Researcher: The target is a gamma-glutamylcyclotransferase family protein from Marinobacter.

Target sequence: MSLNRVGVYGTLKKGYSNHHFLTKAHFVGCCRLKQIILYDIGPFPGAKLRPSYGVDVEVYDVTNEIFARLDELEGHKPRAPRSGEYDRRQLETPFGPVWIYIYNPDVSGLPEIRRGGWPDGSTSLRRGALRWRS

Starting minibinder: MTALEKFERMRPRKQYYVKAAFFVIAQTNPGLTDREIFDRAEELVDRLLDSGEIVKLRLEAKALEERKGVFMTIEFLKRFLRELDAREAAQ

Folding the sequences together gives this model.
Amino acid sequence: MSLNRVGVYGTLKKGYSNHHFLTKAHFVGCCRLKQIILYDIGPFPGAKLRPSYGVDVEVYDVTNEIFARLDELEGHKPRAPRSGEYDRRQLETPFGPVWIYIYNPDVSGLPEIRRGGWPDGSTSLRRGALRWRS
Amino acid sequence: MTALEKFERMRPRKQYYVKAAFFVIAQTNPGLTDREIFDRAEELVDRLLDSGEIVKLRLEAKALEERKGVFMTIEFLKRFLRELDAREAAQ
């Protein structure tokens, strides 16, 4: 059995827009990681490997097939990880080593998400639903 | 491949960046055709992802959204591209 333990902090969380990628994954639990800090990119967050007051993370065990689909969603390039939109790194957690997606682009000028986790999905979804006006 | 087909084949996070680029280019270049705006949007996003500077685009788009009190959605852009494709097919 080939399972990968992945922690998610943004749109893949339960109740968020991309959670359907994890429908067949096994939920392991939740933890709070102080090794990462979140930035608000807009419709989704990005984590940097920097200390914080803690980021709320949901942990899932996923097959290689699901993991490949997550890599595609995140724009991760396993053979050239620094060249993708997200890298992924294993971090120690109460559930052992867990893969966490790390945002590669420079985040200068973006607000930090200081509340320990991705904001209420309703706020982000409302901003994304406003209409184009010329 | 039609503009809509090309857009729908993009990974979801790239779609967000292309939408932002489309908005910025449309708002700052009133003389461009809809097709030119779309083609430039994809080229810009690809360049900025490669250079790691994609957030500059996001910040510019956000500033324009706030200044004008509007923003474009993914669903609006899809409808827009469908109409563009229909116009091009009719010539």
């Amino acid at each position: 059995m080939s399972l990968n333990r992945v922690g998610v902090y943004g749109t893949l969380k339960k109740g968020y827009s991309n959670h359907h990628f994890l429908t067949k994954a096994h939920f392991v639990g939740c933890c709070r990681l102080k090794q990462i800090i979140l930035y608000d990119i807009g419709p989704f967050p990005g984590a940097k490997l920097r200390p914080s007051y803690g980021v709320d993370v949901e942990v899932y065990d996923v097959t290689n097939e699901i993991f490949a689909r997550l890599d595609e969603l995140e724009g991760h390039k396993p053979r050239a990880p620094r060249s993708g939109e997200y890298d992924r790194r294993q971090l120690e957690t109460p559930f052992g080593p867990v893969w966490i997606y790390i945002y590669n682009p420079d985040v200068s000028g973006l607000p930090e998400i200081r509340r320990g986790g991705w904001p209420d999905g309703s706020t982000s979804l409302r901003r994304g639903a406003l209409r184009w006006r010329s | 491949m039609t503009a809509l087909e090309k857009f729908e084949r993009m990974r979801p996070r790239k779609q967000y960046y292309v939408k932002a680029a489309f908005f910025v280019i449309a708002q700052t270049n009133p003389g461009l055709t809809d097709r030119e705006i779309f083609d430039r949007a994809e080229e810009l996003v690809d360049r900025l992802l490669d250079s790691g500077e994609i957030v500059k685009l996001r910040l510019e788009a956000k500033a324009l959204e706030e200044r004008k009190g509007v923003f474009m959605t993914i669903e609006f852009l899809k409808r827009f591209l469908r109409e563009l494709d229909a116009r091009e097919a009719a010539q």

Modeller: Every structure and outcome here is a computed prediction, with nothing measured in a lab.

Researcher: The first step is Arg11→Asn, in a binder loop. Is it worth pursuing?

Modeller: No, it is predicted to bind worse. Arg11 lies against target Gly75 and Glu85, forming a salt bridge with the latter. The variant cannot be placed reliably, but a shorter, neutral asparagine would forfeit that charge pair. The starting design remains the template, meaning the best so far.

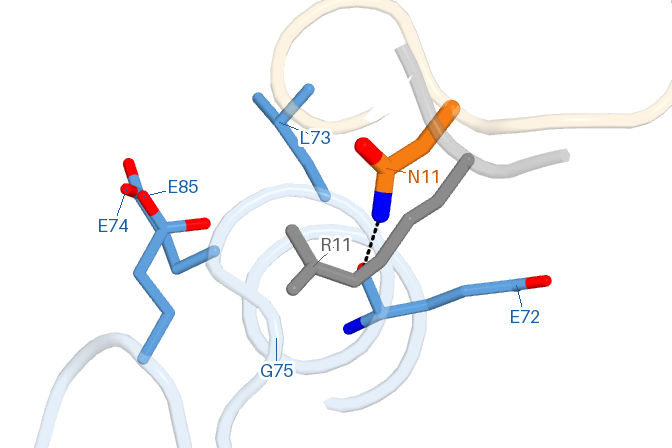
Arg11→Asn, with the old side chain gray, the new one orange, and target residues, including Gly75 and Glu85, blue. These views use one predicted model apiece and draw its polar contacts as dashes; a bond that most other predictions lack is treated as absent in the text.

Researcher: Compare the template with a variant carrying Tyr17→Leu and Thr73→Leu. Which binds more tightly?

Modeller: The template is expected to. Tyr17, in binder helix 2, rests against target Phe44 and hydrogen-bonds to Glu85 and Tyr103, while binder loop residue Thr73 only grazes target Gly128. Losing the tyrosine's ring and hydroxyl may hurt, but the variant's placement is uncertain and neither mutation is isolated.

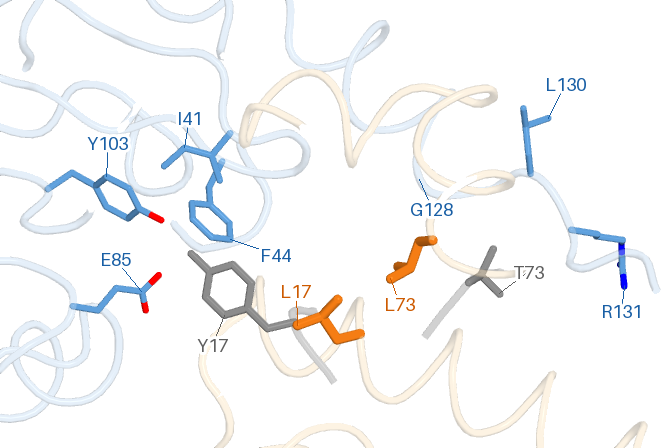
Tyr17→Leu and Thr73→Leu overlaid on the template's pose, near target Phe44, Glu85, Tyr103 and Gly128.

Researcher: Does the Gly52→Lys variant still hold onto the target as well?

Modeller: No, it is predicted to hold on less well. Gly52, in a binder loop, shares a backbone hydrogen bond with target Asp106. The new contacts are unclear, but that bond may need a backbone shape that glycine adopts more easily than lysine.

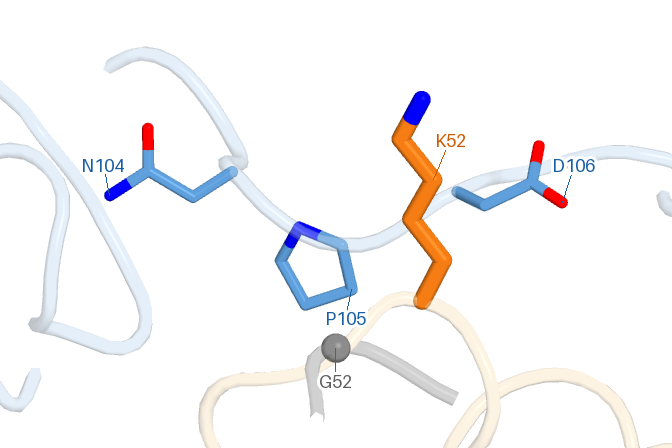
Gly52→Lys overlaid on the template's pose, beside target Asn104, Pro105 and Asp106.

Researcher: What is the impact of Phe80→Glu on binding strength?

Modeller: Predicted strength increases. Phe80, in binder helix 5, has no consistent partner, whereas glutamate forms a salt bridge with target Arg133. That added charge pair plausibly explains the gain, and this variant becomes the template.

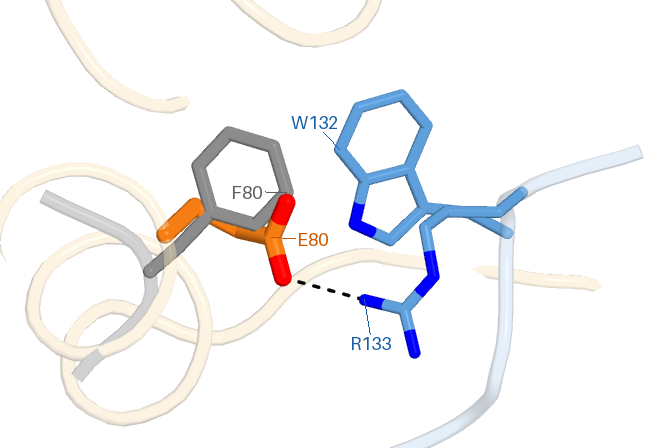
Phe80→Glu beside target Trp132 and Arg133.

Researcher: Thr73→Val: good idea or bad idea for binding?

Modeller: Bad idea by the prediction; binding drops sharply. Thr73 only brushes target Gly128 and Ala129, and the variant has no dependable placement. Valine swaps a hydroxyl for a methyl, but such faint contacts don't explain so large a loss.

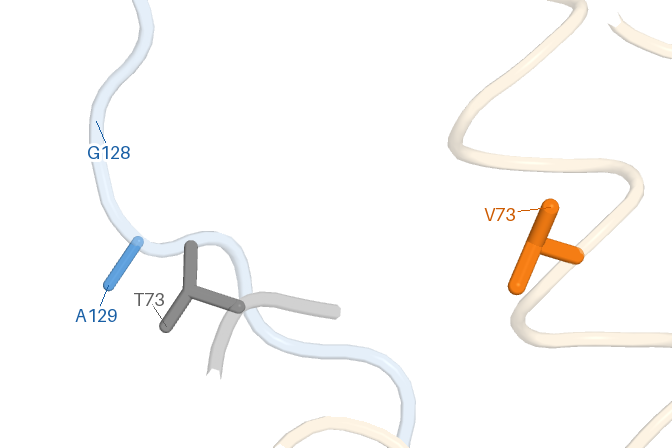
Thr73→Val overlaid on the template's pose, beside target Gly128 and Ala129.

Researcher: Is Arg13→Ser together with Met72→Tyr worth pursuing?

Modeller: No, modelled binding is far worse. Arg13, in binder helix 2, hydrogen-bonds to target Thr11 and Tyr86, leans on Phe44 and Tyr86, and forms a salt bridge with Glu74. Binder loop residue Met72 lies against target Trp132. Both sites change and the new arrangement is uncertain, so this step alone cannot assign blame.

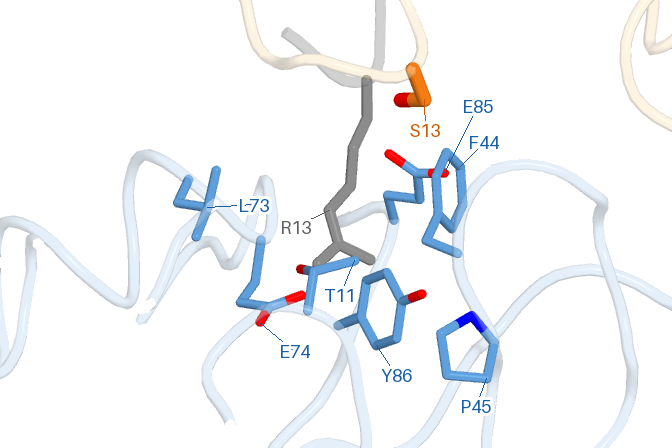
Arg13→Ser overlaid on the template's pose, near target Thr11, Phe44, Glu74 and Tyr86.

Researcher: Which binds more tightly, the Phe76→Trp variant or the template?

Modeller: Neither; they look equivalent in the prediction. Phe76, in binder helix 5, touches target Trp132, while the larger tryptophan finds no lasting contact. This suggests the phenylalanine's contact contributes little. The template stays.

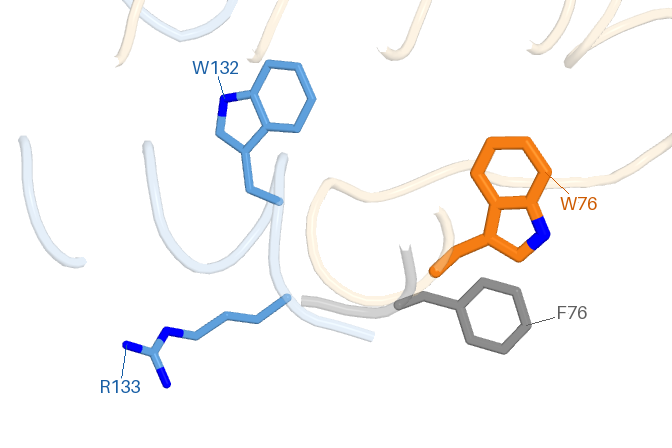
Phe76→Trp beside target Trp132 and Arg133.

Researcher: With Arg13→Ala, does the binder hold on as well as before?

Modeller: No, its predicted hold weakens. No reliable arrangement emerges, but alanine's methyl cannot replace arginine's polar links to target Thr11, Glu74 and Tyr86. Losing them with nothing in return is the likely cost.

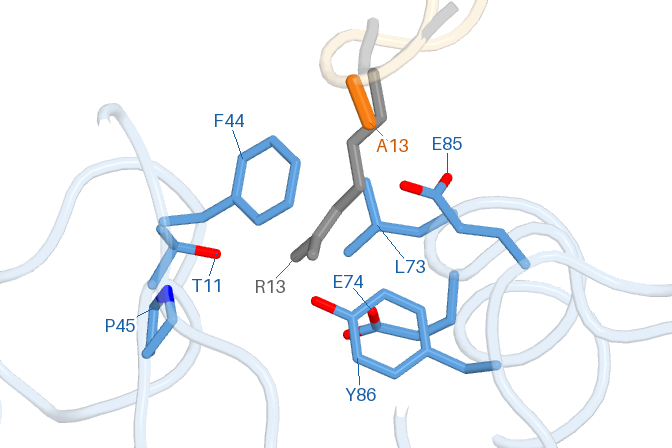
Arg13→Ala near target Thr11, Phe44, Glu74 and Tyr86.

Researcher: How do Arg13→Met and Ile54→Lys together affect binding strength?

Modeller: Computed strength decreases greatly, leaving the new contacts in doubt. Methionine lacks arginine's charge and hydrogen-bond donors, while lysine puts a charge where Ile54, in binder helix 4, meets the nonpolar ring of target Pro105. Either or both could be responsible.

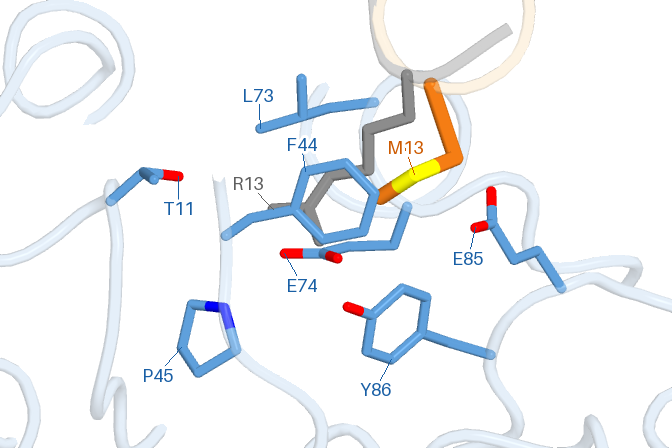
Arg13→Met overlaid on the template's pose, near target Phe44, Glu74 and Tyr86.

Researcher: Is Arg13→Ile a good idea or a bad one?

Modeller: A bad one for predicted binding, which falls steeply. The variant's placement is unresolved, but a branched, nonpolar side chain probably sits poorly among target Thr11, Glu74 and Tyr86, since it cannot hydrogen-bond to them.

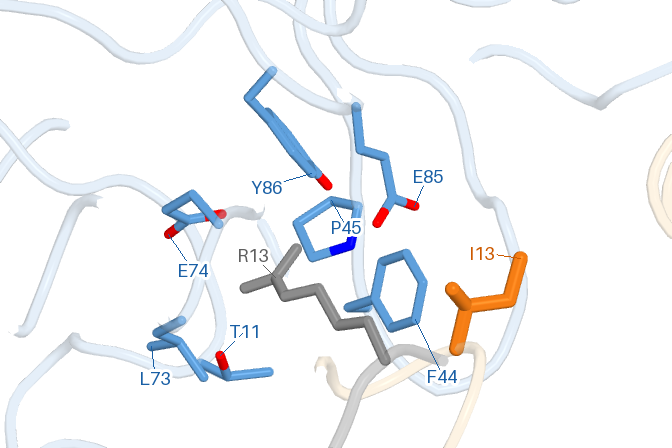
Arg13→Ile overlaid on the template's pose, near target Thr11, Glu74 and Tyr86.

Researcher: Is Arg13→Ser alone worth pursuing?

Modeller: Yes, it is predicted to bind far better, and it becomes the template. Serine keeps contact with target Phe44 and hydrogen-bonds to Glu85, giving up the links to Thr11, Glu74 and Tyr86. Binder Arg11 loses its packing against target Glu85 but keeps the salt bridge. A small hydrogen-bonding side chain seems to suit position 13. This also implicates Met72→Tyr in the earlier paired loss, at least alongside serine.

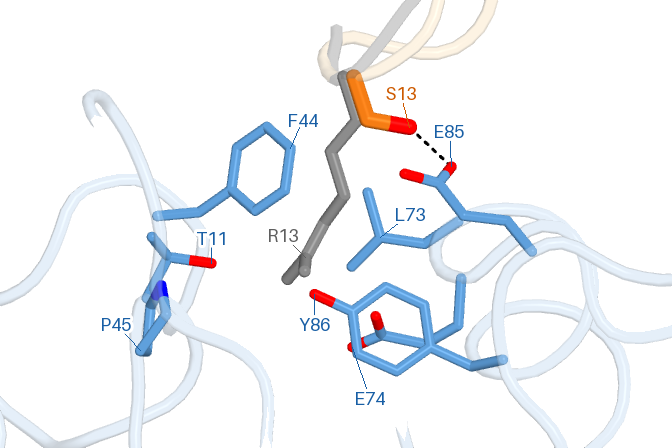
Arg13→Ser near target Phe44, Glu74, Glu85 and Tyr86.

Researcher: Compare Phe76→Asp with this template. Which binds more tightly?

Modeller: The variant is expected to, and it is carried forward. In this template Phe76 has no consistent contact, whereas aspartate sits against target Trp132. Binder Phe71 also gains contact with target Leu130, and binder Arg79 hydrogen-bonds to the backbone of target Trp132, though it nears the like-charged Arg131. An acidic residue may suit this arginine-rich stretch of the target.

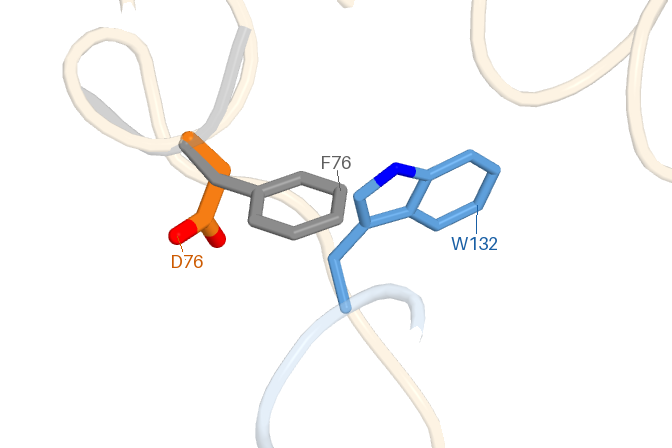
Phe76→Asp beside target Trp132, with the old binder overlaid on the new pose.

Researcher: Does the Asp76→Tyr variant hold on as well?

Modeller: No, its modelled hold is weaker, so Asp76 stays. Tyrosine still touches target Trp132, but the contacts just gained by binder Phe71 and Arg79 disappear. Aspartate apparently supports the surrounding interface better than an aromatic ring does.

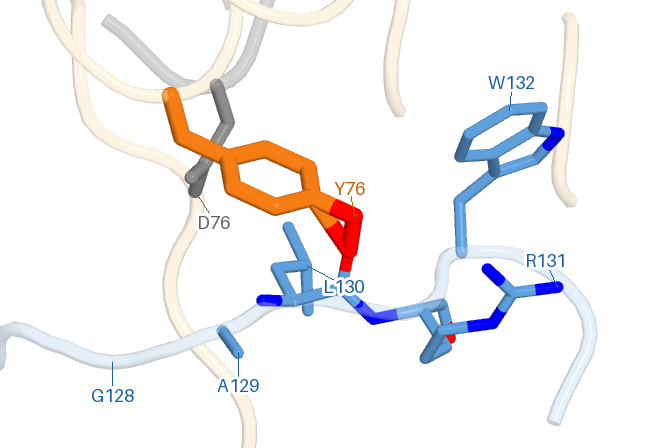
Asp76→Tyr near target Leu130, Arg131 and Trp132.

Researcher: What do Lys62→Arg and Phe71→Thr together do to binding strength?

Modeller: Predicted strength is about the same, so the template stays. In binder helix 4, Lys62 has no regular partner, while arginine approaches the like-charged target Arg126. In the binder loop, Phe71 lies against target Leu130, whereas threonine touches Ala129 and makes backbone hydrogen bonds with Leu130 and Trp132. The effects may cancel, or both may be small.

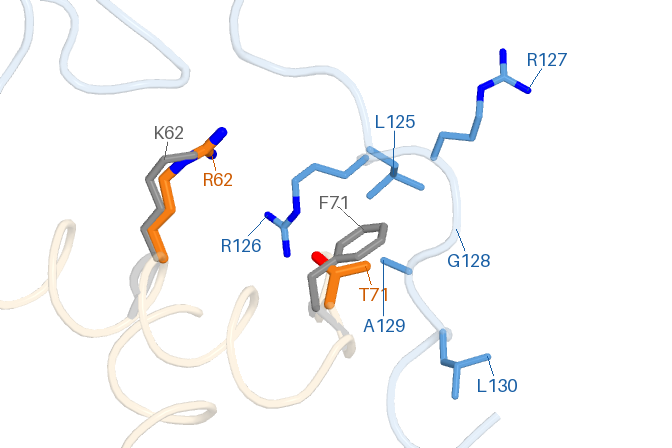
Lys62→Arg and Phe71→Thr near target Arg126, Ala129 and Leu130.

Researcher: Arg11→His: good or bad for binding?

Modeller: Bad; predicted binding drops a long way. Arg11 touches target Gly75 and pairs with Glu85. The variant's contacts are uncertain, but histidine is shorter and mostly uncharged, so, like asparagine, it probably cannot keep the salt bridge.

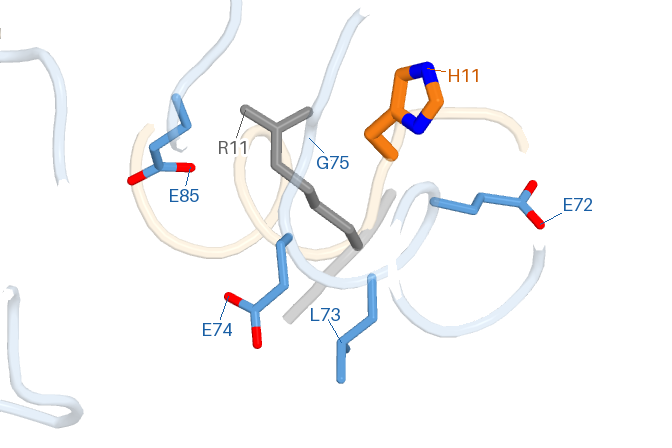
Arg11→His near target Gly75 and Glu85.

Researcher: Is Arg58→Val with Glu80→Gln worth pursuing?

Modeller: Yes, the pair is predicted to bind better, and both are kept. Arg58, in binder helix 4, hydrogen-bonds to the backbone of target Ile41, a residue valine only skims. Gln80 loses glutamate's salt bridge with target Arg133, keeps the hydrogen bond and packing with Trp132, and adds contact with Ser134. Binder Tyr16 and Val55 gain contacts with target Phe44 and Asp106, respectively. Improved packing may outweigh the lost polar links, but neither mutation can be credited alone.

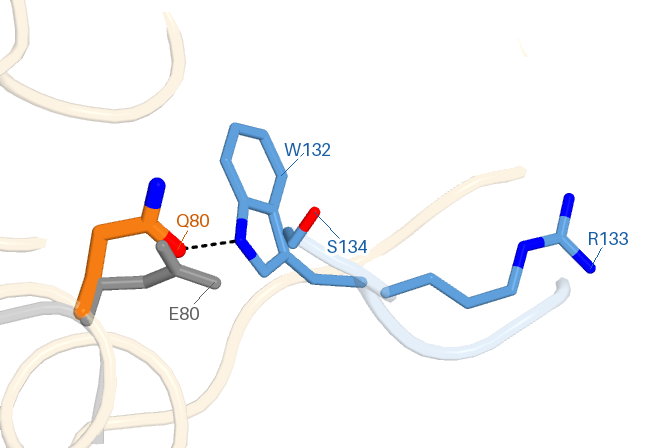
Glu80→Gln beside target Trp132, Arg133 and Ser134.

Researcher: Which design is best overall?

Modeller: This last one, predicted to bind far better than the start, with a confidently modelled interface. It carries Arg13→Ser, Arg58→Val, Phe76→Asp and Phe80→Gln.

Final sequence: MTALEKFERMRPSKQYYVKAAFFVIAQTNPGLTDREIFDRAEELVDRLLDSGEIVKLVLEAKALEERKGVFMTIEDLKRQLRELDAREAAQ

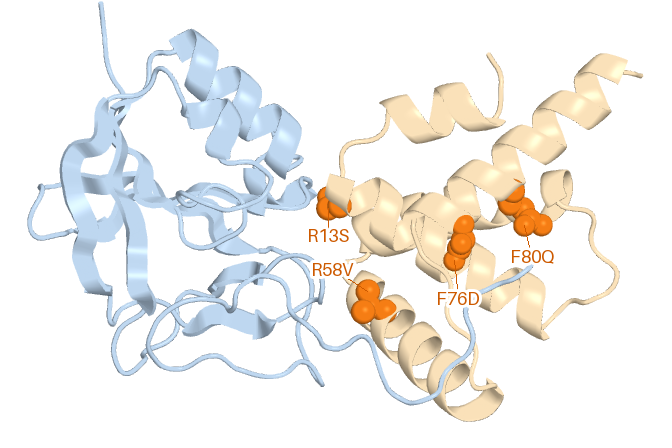
The final complex, target pale blue and binder pale orange, with side chains that differ from the start as orange spheres.

Researcher: What does this target want from a binder?

Modeller: The predictions favor surrounding target Glu85 with polar partners: the binder's long, positive Arg11, small hydroxyl-bearing Ser13 and aromatic Tyr17. Binder Tyr16 joins the latter two against target Phe44. Along target Pro105 to Leu110, they favor keeping the binder's Gly52 for its backbone bond, with nonpolar Ile54, Val55 and Leu59 supplying packing.

At target Leu130 to Ser134, the favored design makes backbone hydrogen bonds through binder Gly69 and Phe71. Its Met72, Asp76 and hydrogen-bonding Gln80 gather around target Trp132, and the aspartate also pairs with target Arg131.

On the binder, the predictions argue against shorter, neutral residues at 11, nonpolar ones at 13, lysine at 52, valine at 73, aromatic rings in place of Asp76 and, at least alongside Ser13, tyrosine at 72.